# Substitutions in a nanobody against ribosomal protein L30e

The target is the archaeal 50S ribosomal protein L30e.

Target sequence: MDEARALKVAVDTGKVIFGIRRTKMAANEKKARLLVVASNCPDVELKSFRGVKVHAFRGTNAELGAACGVPFSVSALAVLDPGESNILSL

Starting nanobody, numbered sequentially along the chain: QVQLVESGGGLVRTGGSLRLSCAASGSTSGIRRYKWYRQAPGLQREWIATIIGRYNVGYASSVEGRFTGSRENEETVYLYLNNLEPEDTAVYYCEVFDEDTGRDYWGQGTQVTVSS

A model of the two together, with the target as the first chain:
């Protein structure tokens, strides 16, 4: 699976929340179906979060942002709806 | 709570152009992302464009190169429809996803009709 393509499609066609704080909120409220965490994400709680599948993205927050097709860095994101993507297969 | 109003639809000849707008009001602070969808008679709603912040991030292949989304300000986005064809006839909707609450909101739509 090309994870960069899956992320882009999820962002385009699905429902994705960006940011450490918002990702934690979505995960705690059981709205998130997948968390994706950048390699340089400073938040240790997200990396070991229980109750939601966590994918460790192998790139930095800059690379995760680029994979999502956005011009800002992304340290963490929550997928609420995969849309047309196969992102939940990670 | 967010309210969305689409406008700018109408009747246009093949090859013509329209500019649609989507105006958001209410509790808009959590809105970073706008999407455009359309629904032709008897078909399922089709995603056509996504705008995040002030950036266009994607288009459906059926409209890429002909449609352009833009963001005027925090509460207003546009969709420029160029080189319209009869198959573009549909009701066009904007949708927002509030990242703070995880809720989505839809407008009532604006009709675009493209004549031969």
């Amino acid at each position: 699976m090309d994870e960069a393509r899956a992320l882009k499609v999820a962002v385009d066609t699905g429902k994705v929340i960006f940011g450490i704080r918002r990702t934690k909120m979505a995960a705690n409220e059981k709205k998130a179906r997948l968390l994706v965490v950048a390699s340089n994400c400073p938040d240790v709680e997200l990396k070991s979060f229980r109750g939601v599948k966590v994918h460790a993205f192998r790139g930095t927050n800059a690379e995760l942002g680029a994979a999502c097709g956005v011009p800002f860095s992304v340290s963490a994101l929550a997928v609420l709806d995969p849309g047309e993507s196969n992102i939940l297969s990670l | 709570q967010v309210q969305l109003v689409e406008s700018g639809g109408g009747l246009v000849r093949t090859g013509g152009s329209l500019r649609l707008s989507c105006a958001a009001s209410g509790s808009t602070s959590g809105i970073r992302r706008y999407k455009w969808y359309r629904q032709a008679p008897g078909l399922q709603r089709e995603w056509i464009a996504t705008i995040i912040g002030r950036y266009n991030v994607g288009y459906a292949s059926s409209v890429e190169g002909r449609f352009t989304g833009s963001r005027e300000n925090e509460e207003t986005v546009y969709l420029y429809l160029n080189n319209l064809e009869p198959e573009d006839t549909a009701v066009y909707y904007c949708e927002v996803f509030d990242e703070d609450t995880g809720r989505d909101y839809w407008g009532q739509g604006t009709q675009v009709t493209v004549s031969s």

Every structure and every change in binding described here is a computational prediction, unconfirmed by measurement.

## T101F

T101, in the binder's CDR3, hydrogen-bonds through its backbone to target K31. In silico, the T101F variant's affinity declines relative to the starting design, which remains the incumbent. The variant has no reliable binding pose. A backbone bond needs no particular side chain, so the bulky ring may instead disturb how the loop sits.

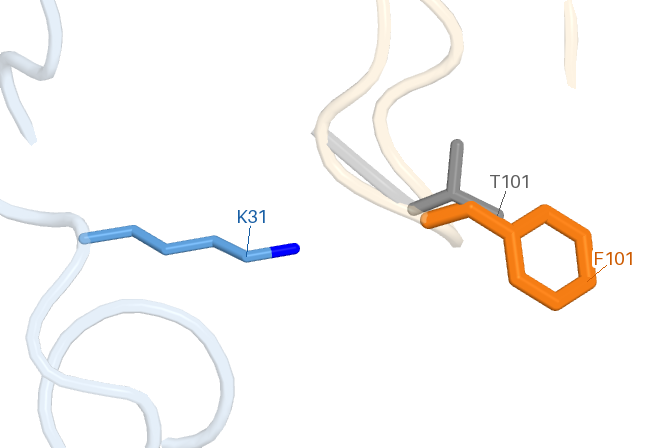
T101F beside target K31, with the old side chain gray, the new one orange and target residues blue. Only one of the repeated predictions is pictured each time, with dashes for its possible hydrogen bonds; the discussion ignores those that don't recur across predictions.

## F97S, E99S and T101S

Three CDR3 residues become serine. F97 rests against target K15, I17 and L80. E99 touches I17, bonds to the F18 backbone and forms a salt bridge with R22, while T101 bonds to K31.

The variant is predicted to bind less avidly than the incumbent and is dropped. Its placement is uncertain, but serines plausibly leave I17 uncovered and cannot replace the charge pair.

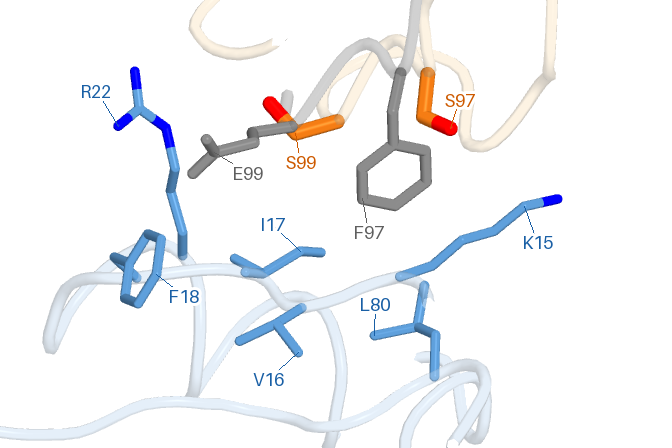
E99S and F97S, overlaid on the earlier pose, near target K15, I17, F18, R22 and L80.

## I52A, F97L and G102L

I52 in CDR2 only grazes target V11, F18 and V70. In CDR3, F97 covers K15, I17 and L80, and G102 hardly reaches K31 and L80.

The variant is predicted to be affinity-enhancing and becomes the incumbent. A52 makes no lasting contact and L97 keeps only I17, but L102 nestles against I17, M25, A26 and K31. Binder K35 gains a bond to the V11 backbone, while E99 loses its F18 bond and R22 salt bridge. Filling a largely nonpolar patch with leucine is an attractive explanation, though the three substitutions are not separated here.

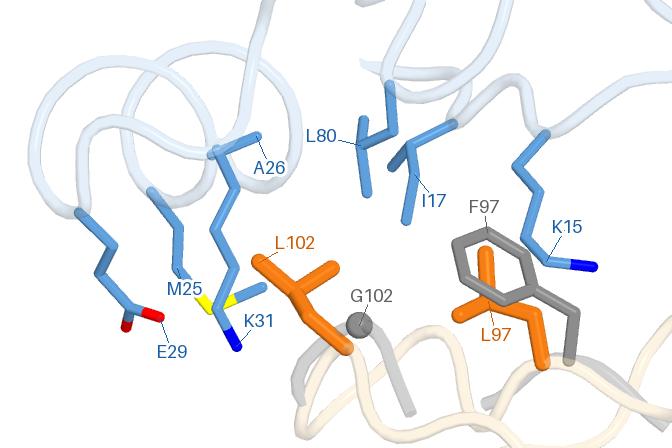
G102L and F97L among target K15, I17, M25, A26, K31 and L80.

## K35S, E99K, T101W and L102W

K35 in CDR1 hydrogen-bonds to the backbone of target V11, D12 and G14. E99 touches I17, T101 brushes K31, and L102 fills its new patch.

Should these substitutions be made, recognition of the target is expected to deteriorate sharply, so the incumbent stands. No dependable pose emerges. Serine is probably too short for lysine's bonds, K99 brings positive charge near target R22, and two tryptophans may crowd the loop.

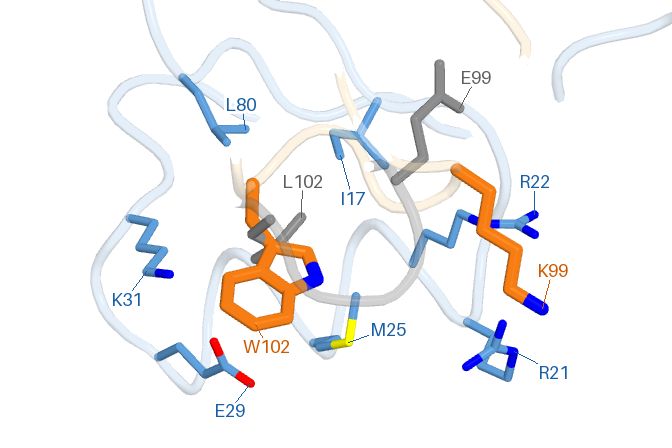
L102W and E99K, overlaid on the earlier pose, near target I17, R22, M25 and K31.

## L97Y, D100T and D104N

In CDR3, L97 touches target I17, D100 forms salt bridges with R21 and R22, and D104 lies against K15 and pairs with its charge.

If these substitutions are applied, predicted binding goes down steeply, and none is kept. The model cannot place this variant with confidence. Removing two acids that face basic residues may be costly, although the larger residue at 97 could also contribute.

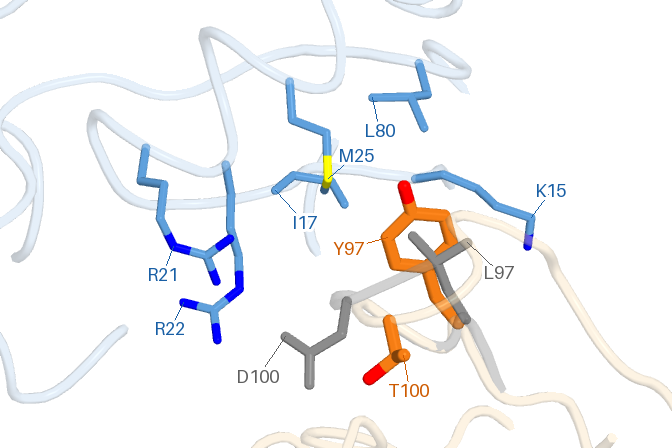
L97Y and D100T, overlaid on the earlier pose, near target K15, I17, R21 and R22.

## K35Y, T50K, G58H and E95W

K35 holds the target backbone at V11, D12 and G14, and T50 in CDR2 bonds to the D12 backbone. G58 in CDR2 skims K8 and D12, and E95 in CDR3 skims K15.

The binder bearing these substitutions is modelled as sticking worse than the incumbent and is set aside. Its pose is unresolved. Tyrosine probably cannot mimic lysine's ammonium group, which can donate hydrogen bonds to several carbonyls at once.

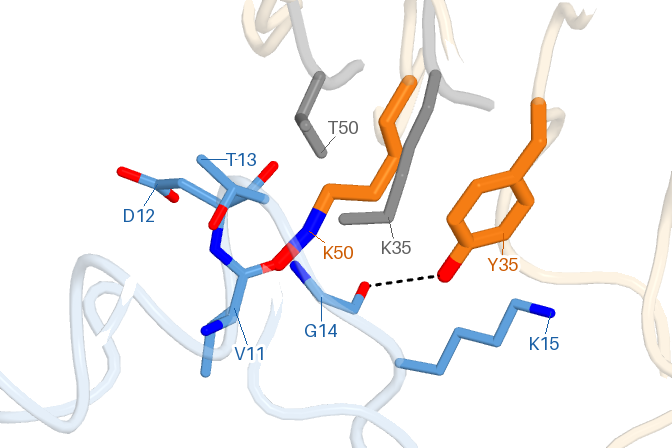
K35Y and T50K beside target V11, D12, T13, G14 and K15.

## K35H, N56Y, E95W and L102F

K35 makes its backbone bonds, N56 in CDR2 lightly touches the target's G69–P71 loop, E95 grazes K15, and L102 contacts I17, M25, A26 and K31.

In silico, the variant's affinity falls far below that of the incumbent, which stays. No trustworthy pose is found. Losing K35 is again a suspect, but four new aromatic rings make the cause hard to assign.

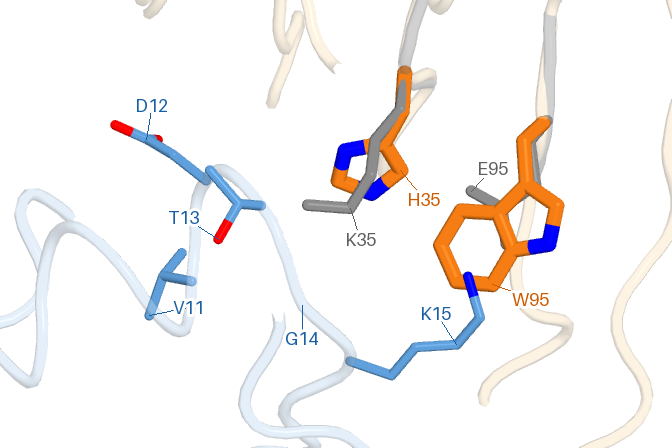
K35H and E95W, overlaid on the earlier pose, near target V11 through K15.

## T50L, L97V and E99Q

T50 bonds to the backbone of target D12, while L97 and E99 both lean on I17.

The variant is expected to bind far less avidly than the incumbent and is discarded. Its position on the target is uncertain. Leucine lacks threonine's hydroxyl and valine has less reach than leucine, so modest losses at separate sites may add up.

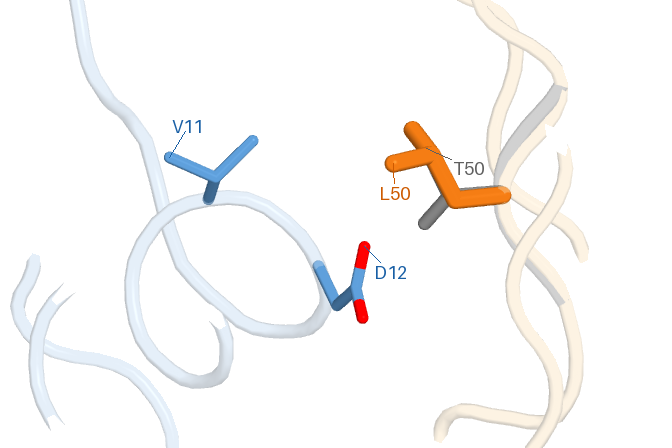
T50L, overlaid on the earlier pose, beside target V11 and D12.

## R33E, G58S and D104N

R33 in CDR1 bonds to the backbone of target V16 and rests on F18. G58 is at the fringe of K8 and D12, and D104 pairs with K15.

The variant is predicted to be strongly affinity-lowering and is not retained. With no credible pose, the reason is conjectural: glutamate cannot donate arginine's hydrogen bond and is a poor neighbour for the F18 ring.

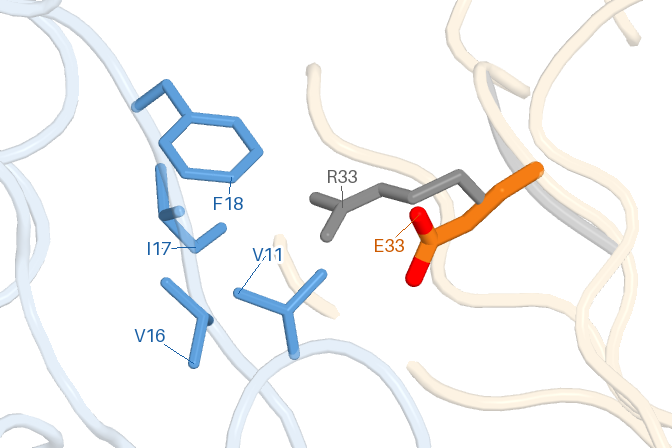
R33E, overlaid on the earlier pose, near target V11, V16, I17 and F18.

## R33S, G58Y and E95Y

R33 engages target V16 and F18, whereas G58 and E95 make only glancing contact, the first with K8 and D12 and the second with K15.

Should these substitutions be made, recognition is predicted to deteriorate, leaving the incumbent in place. Y58 now lies against K8 and D12, and Y95 against K15, but S33 has no stable partner. Binder E99 regains its R22 salt bridge, while D104 loses its packing against K15. The added contacts apparently fail to compensate for what is lost, including cover for F18.

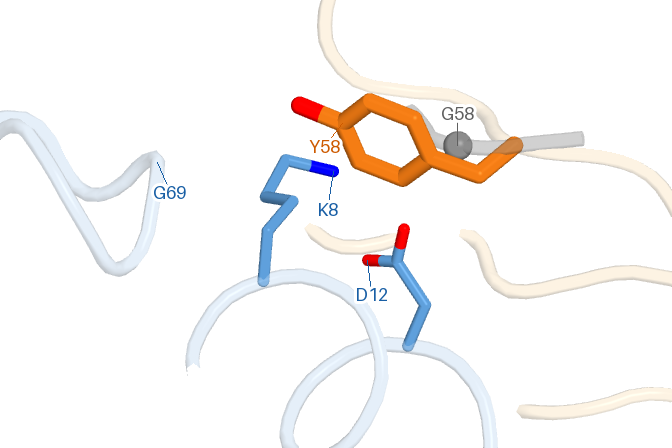
G58Y beside target K8, D12 and G69.

## Y34L, Y55L, R103E and D104S

Y34 in CDR1, Y55 in CDR2 and R103 in CDR3 have no persistent target contact in the incumbent. D104 lies against target K15 and forms a salt bridge with it.

If these substitutions are applied, computed binding goes up substantially, making this the new incumbent. L34, L55 and E103 still make no regular contact, and S104 hydrogen-bonds to K15. Elsewhere, binder R32 gains a bond to the F18 backbone and contact with F72, and N56 settles against P71.

The substituted residues' contacts do not explain so large a gain. The loops may sit better, or R103E may suit the nearby target lysines. The K15 salt bridge is evidently dispensable here.

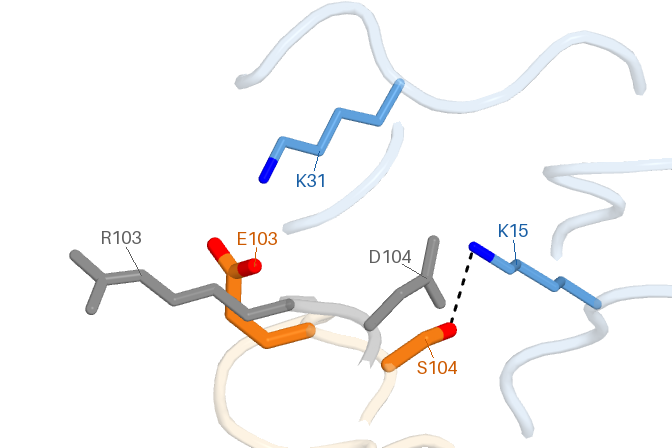
D104S and R103E near target K15 and K31.

## R33L, T50F and E99Q

R33 bonds to the backbone of target V16 and touches F18, while T50 now only brushes D12. E99 contacts I17 and R22 and bonds to the F18 backbone.

The binder bearing these substitutions is predicted to stick better than the incumbent and replaces it. L33 meets F18 and F72, and F50 meets V11, D12 and V70. Q99 keeps glutamate's contacts and adds a bond to the V16 backbone. Binder L97 also reaches V16, while R32 loses its F18 bond and moves away from the like-charged R22.

An amide both donates and accepts hydrogen bonds, which may suit this exposed strand. E99Q also appeared in an earlier losing variant, so its effect cannot be read apart from its companions.

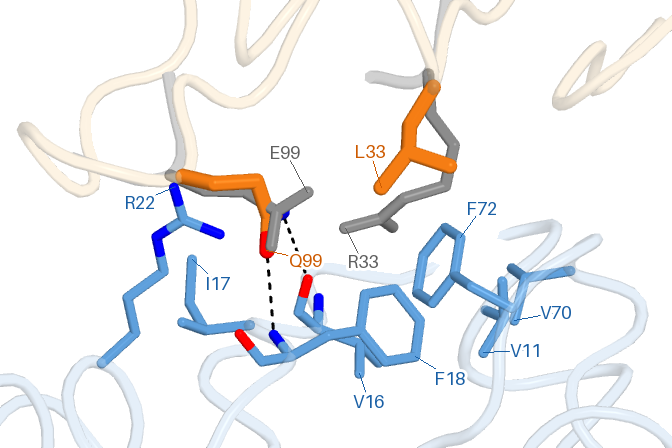
E99Q and R33L near target V16, I17, F18, R22 and F72.

## F50L, L97F and S104F

F50 contacts target V11, D12 and V70, L97 lies along K15, V16 and I17, and S104 only just reaches K15.

In silico, the variant's affinity declines markedly, and the incumbent is kept. L50 retains only D12 and F97 only I17, while F104 rests on K15. Binder L33 loses F72, Q99 loses R22 and L102 loses A26, and R32 again approaches R22. These scattered losses suggest that the whole binding face fits less snugly.

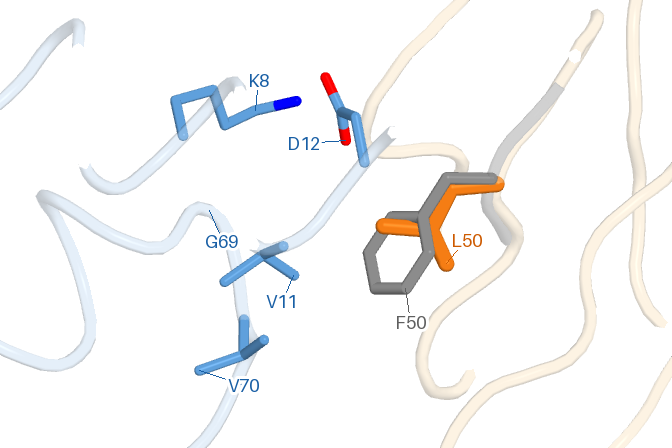
F50L near target K8, V11, D12, G69 and V70.

## A52I

A52 now sits against target V70, and this substitution restores the original isoleucine. The A52I variant is predicted to bind much less avidly than the incumbent, so alanine stays.

I52 touches V11 instead, and the pose shifts: binder N56 loses G69 and V70, and L33 loses F72. As the only substitution, it is responsible for the decline. A small side chain here probably lets CDR2 approach the target loop closely.

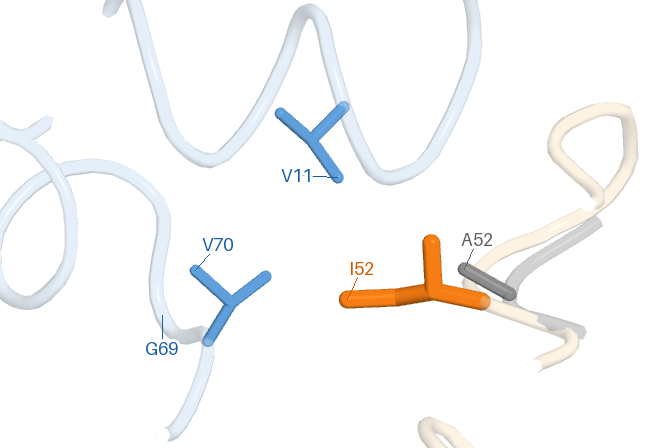
A52I near target V11, G69 and V70, with the old binder overlaid on the new pose.

## F50T, G58E, L97W and L102P

F50 contacts target V11, D12 and V70, and G58 grazes K8. L97 follows K15 to I17, and L102 spans I17, M25, A26 and K31.

The variant is predicted to be affinity-lowering and is passed over. T50 hydrogen-bonds to D12, and E58 pairs with K8 but sits near the like-charged D12. W97 touches K15, I17 and L80 and bonds to the V16 backbone, while P102 retains only I17. Binder L33 loses both aromatic partners, N56 loses G69, and R32 nears R22. The lost nonpolar packing plausibly outweighs the new polar bonds.

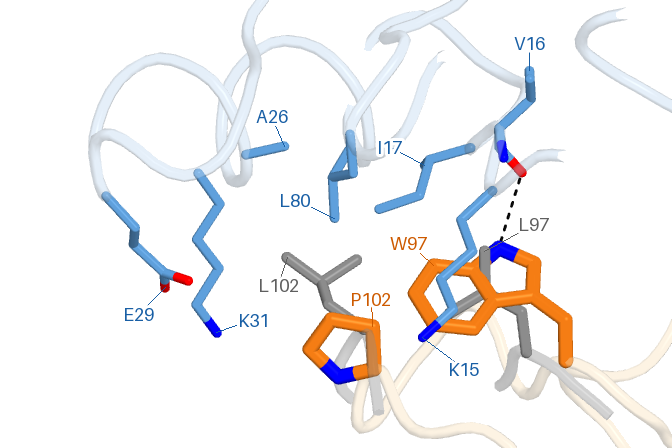
L97W and L102P near target K15, V16, I17, A26, K31 and L80.

## F50T

This time only F50 changes, exchanging the ring that touches target V11, D12 and V70 for the original threonine. Should F50T be made, recognition is expected to improve, and the variant becomes the incumbent.

T50 rests against D12 and bonds to its backbone. The gain comes even though binder L33 loses F72 and R32 approaches R22. A small polar residue seems to suit this spot better than a broad nonpolar one. The earlier gain that included T50F therefore probably came from R33L, E99Q or both.

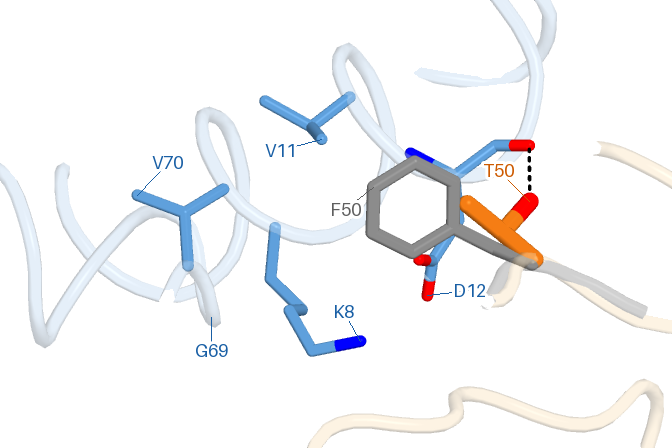
F50T near target K8, V11, D12, G69 and V70.

## L33P, L97Y and D100E

L33 touches target F18, L97 touches K15 and I17, and D100 forms a salt bridge with R22.

If these substitutions are applied, predicted binding goes down, and the incumbent holds. Each new residue adds a partner: V11 for P33, L80 for Y97 and R21 for E100. Binder I31 also reaches P71, and L102 reaches L80. However, R32 loses F72, A52 loses V70, and K35 loses its D12 backbone bond. Proline may reshape CDR1 at the expense of these established contacts.

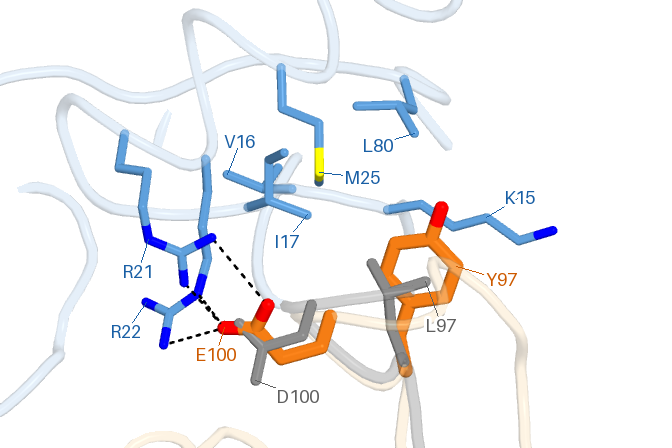
L97Y and D100E near target K15, I17, R21, R22 and L80.

## R32D, K35W and Q99M

R32 in CDR1 rests on target F72, close to the like-charged R22. K35 bonds to the backbone of V11, D12 and G14, and Q99 to that of V16 and F18.

The binder bearing these substitutions is modelled as sticking far worse than the incumbent and is dropped. It has no well-defined pose. Any relief of repulsion by D32 is probably overwhelmed by replacing two residues that grip the target backbone.

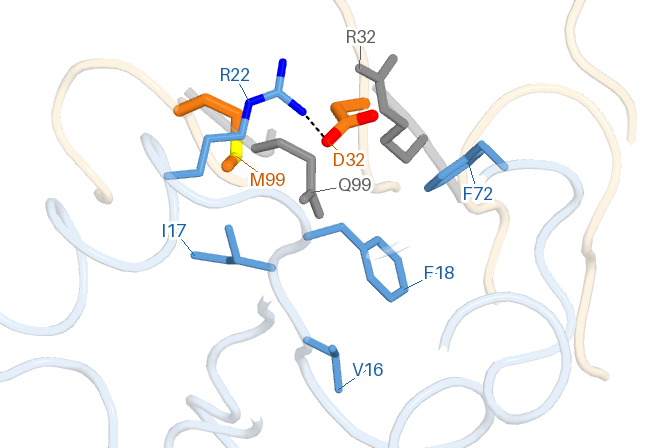
Q99M and R32D near target V16, I17, F18, R22 and F72.

## What the predictions favor against L30e

The best design is the variant with F50T alone, which has a confidently modelled interface and is predicted to bind far better than the start. Relative to the starting nanobody, it carries R33L, Y34L, I52A, Y55L, F97L, E99Q, G102L, R103E and D104S.

Final sequence: QVQLVESGGGLVRTGGSLRLSCAASGSTSGIRLLKWYRQAPGLQREWIATIAGRLNVGYASSVEGRFTGSRENEETVYLYLNNLEPEDTAVYYCEVLDQDTLESYWGQGTQVTVSS

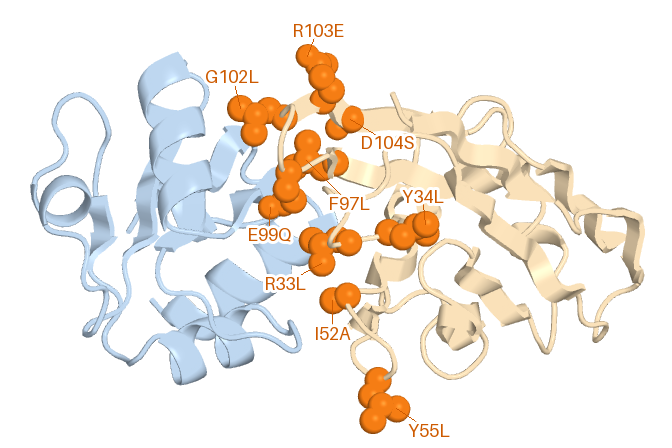
The final complex, with the target pale blue, the binder pale orange and side chains that differ from the start as orange spheres.

The predictions favor hydrogen bonds to the target's exposed backbone. Binder K35, framework W47 and T50 grip the helix end at V11–G14, and Q99 bonds to the strand at V16 and F18. Every variant replacing K35 fares worse, though none changes it alone.

They also favor moderately sized nonpolar side chains: binder L33 on target F18, L97 on K15 and I17, and L102 among I17, M25, A26 and K31. Binder D100 supplies an acid for target R22, while a neutral serine at 104 suffices for K15. Along the target's G69–F72 loop, binder A52, N56 and R32 complete the interface.

The clearest evidence, from single substitutions, favors alanine over isoleucine at binder position 52, threonine over phenylalanine at 50, and threonine over phenylalanine at 101. Grouped substitutions more tentatively discourage introducing aromatics at 97 and 102 or proline at 33 and 102. Above all, the predictions discourage adding bulk for extra contacts when it displaces those already in place.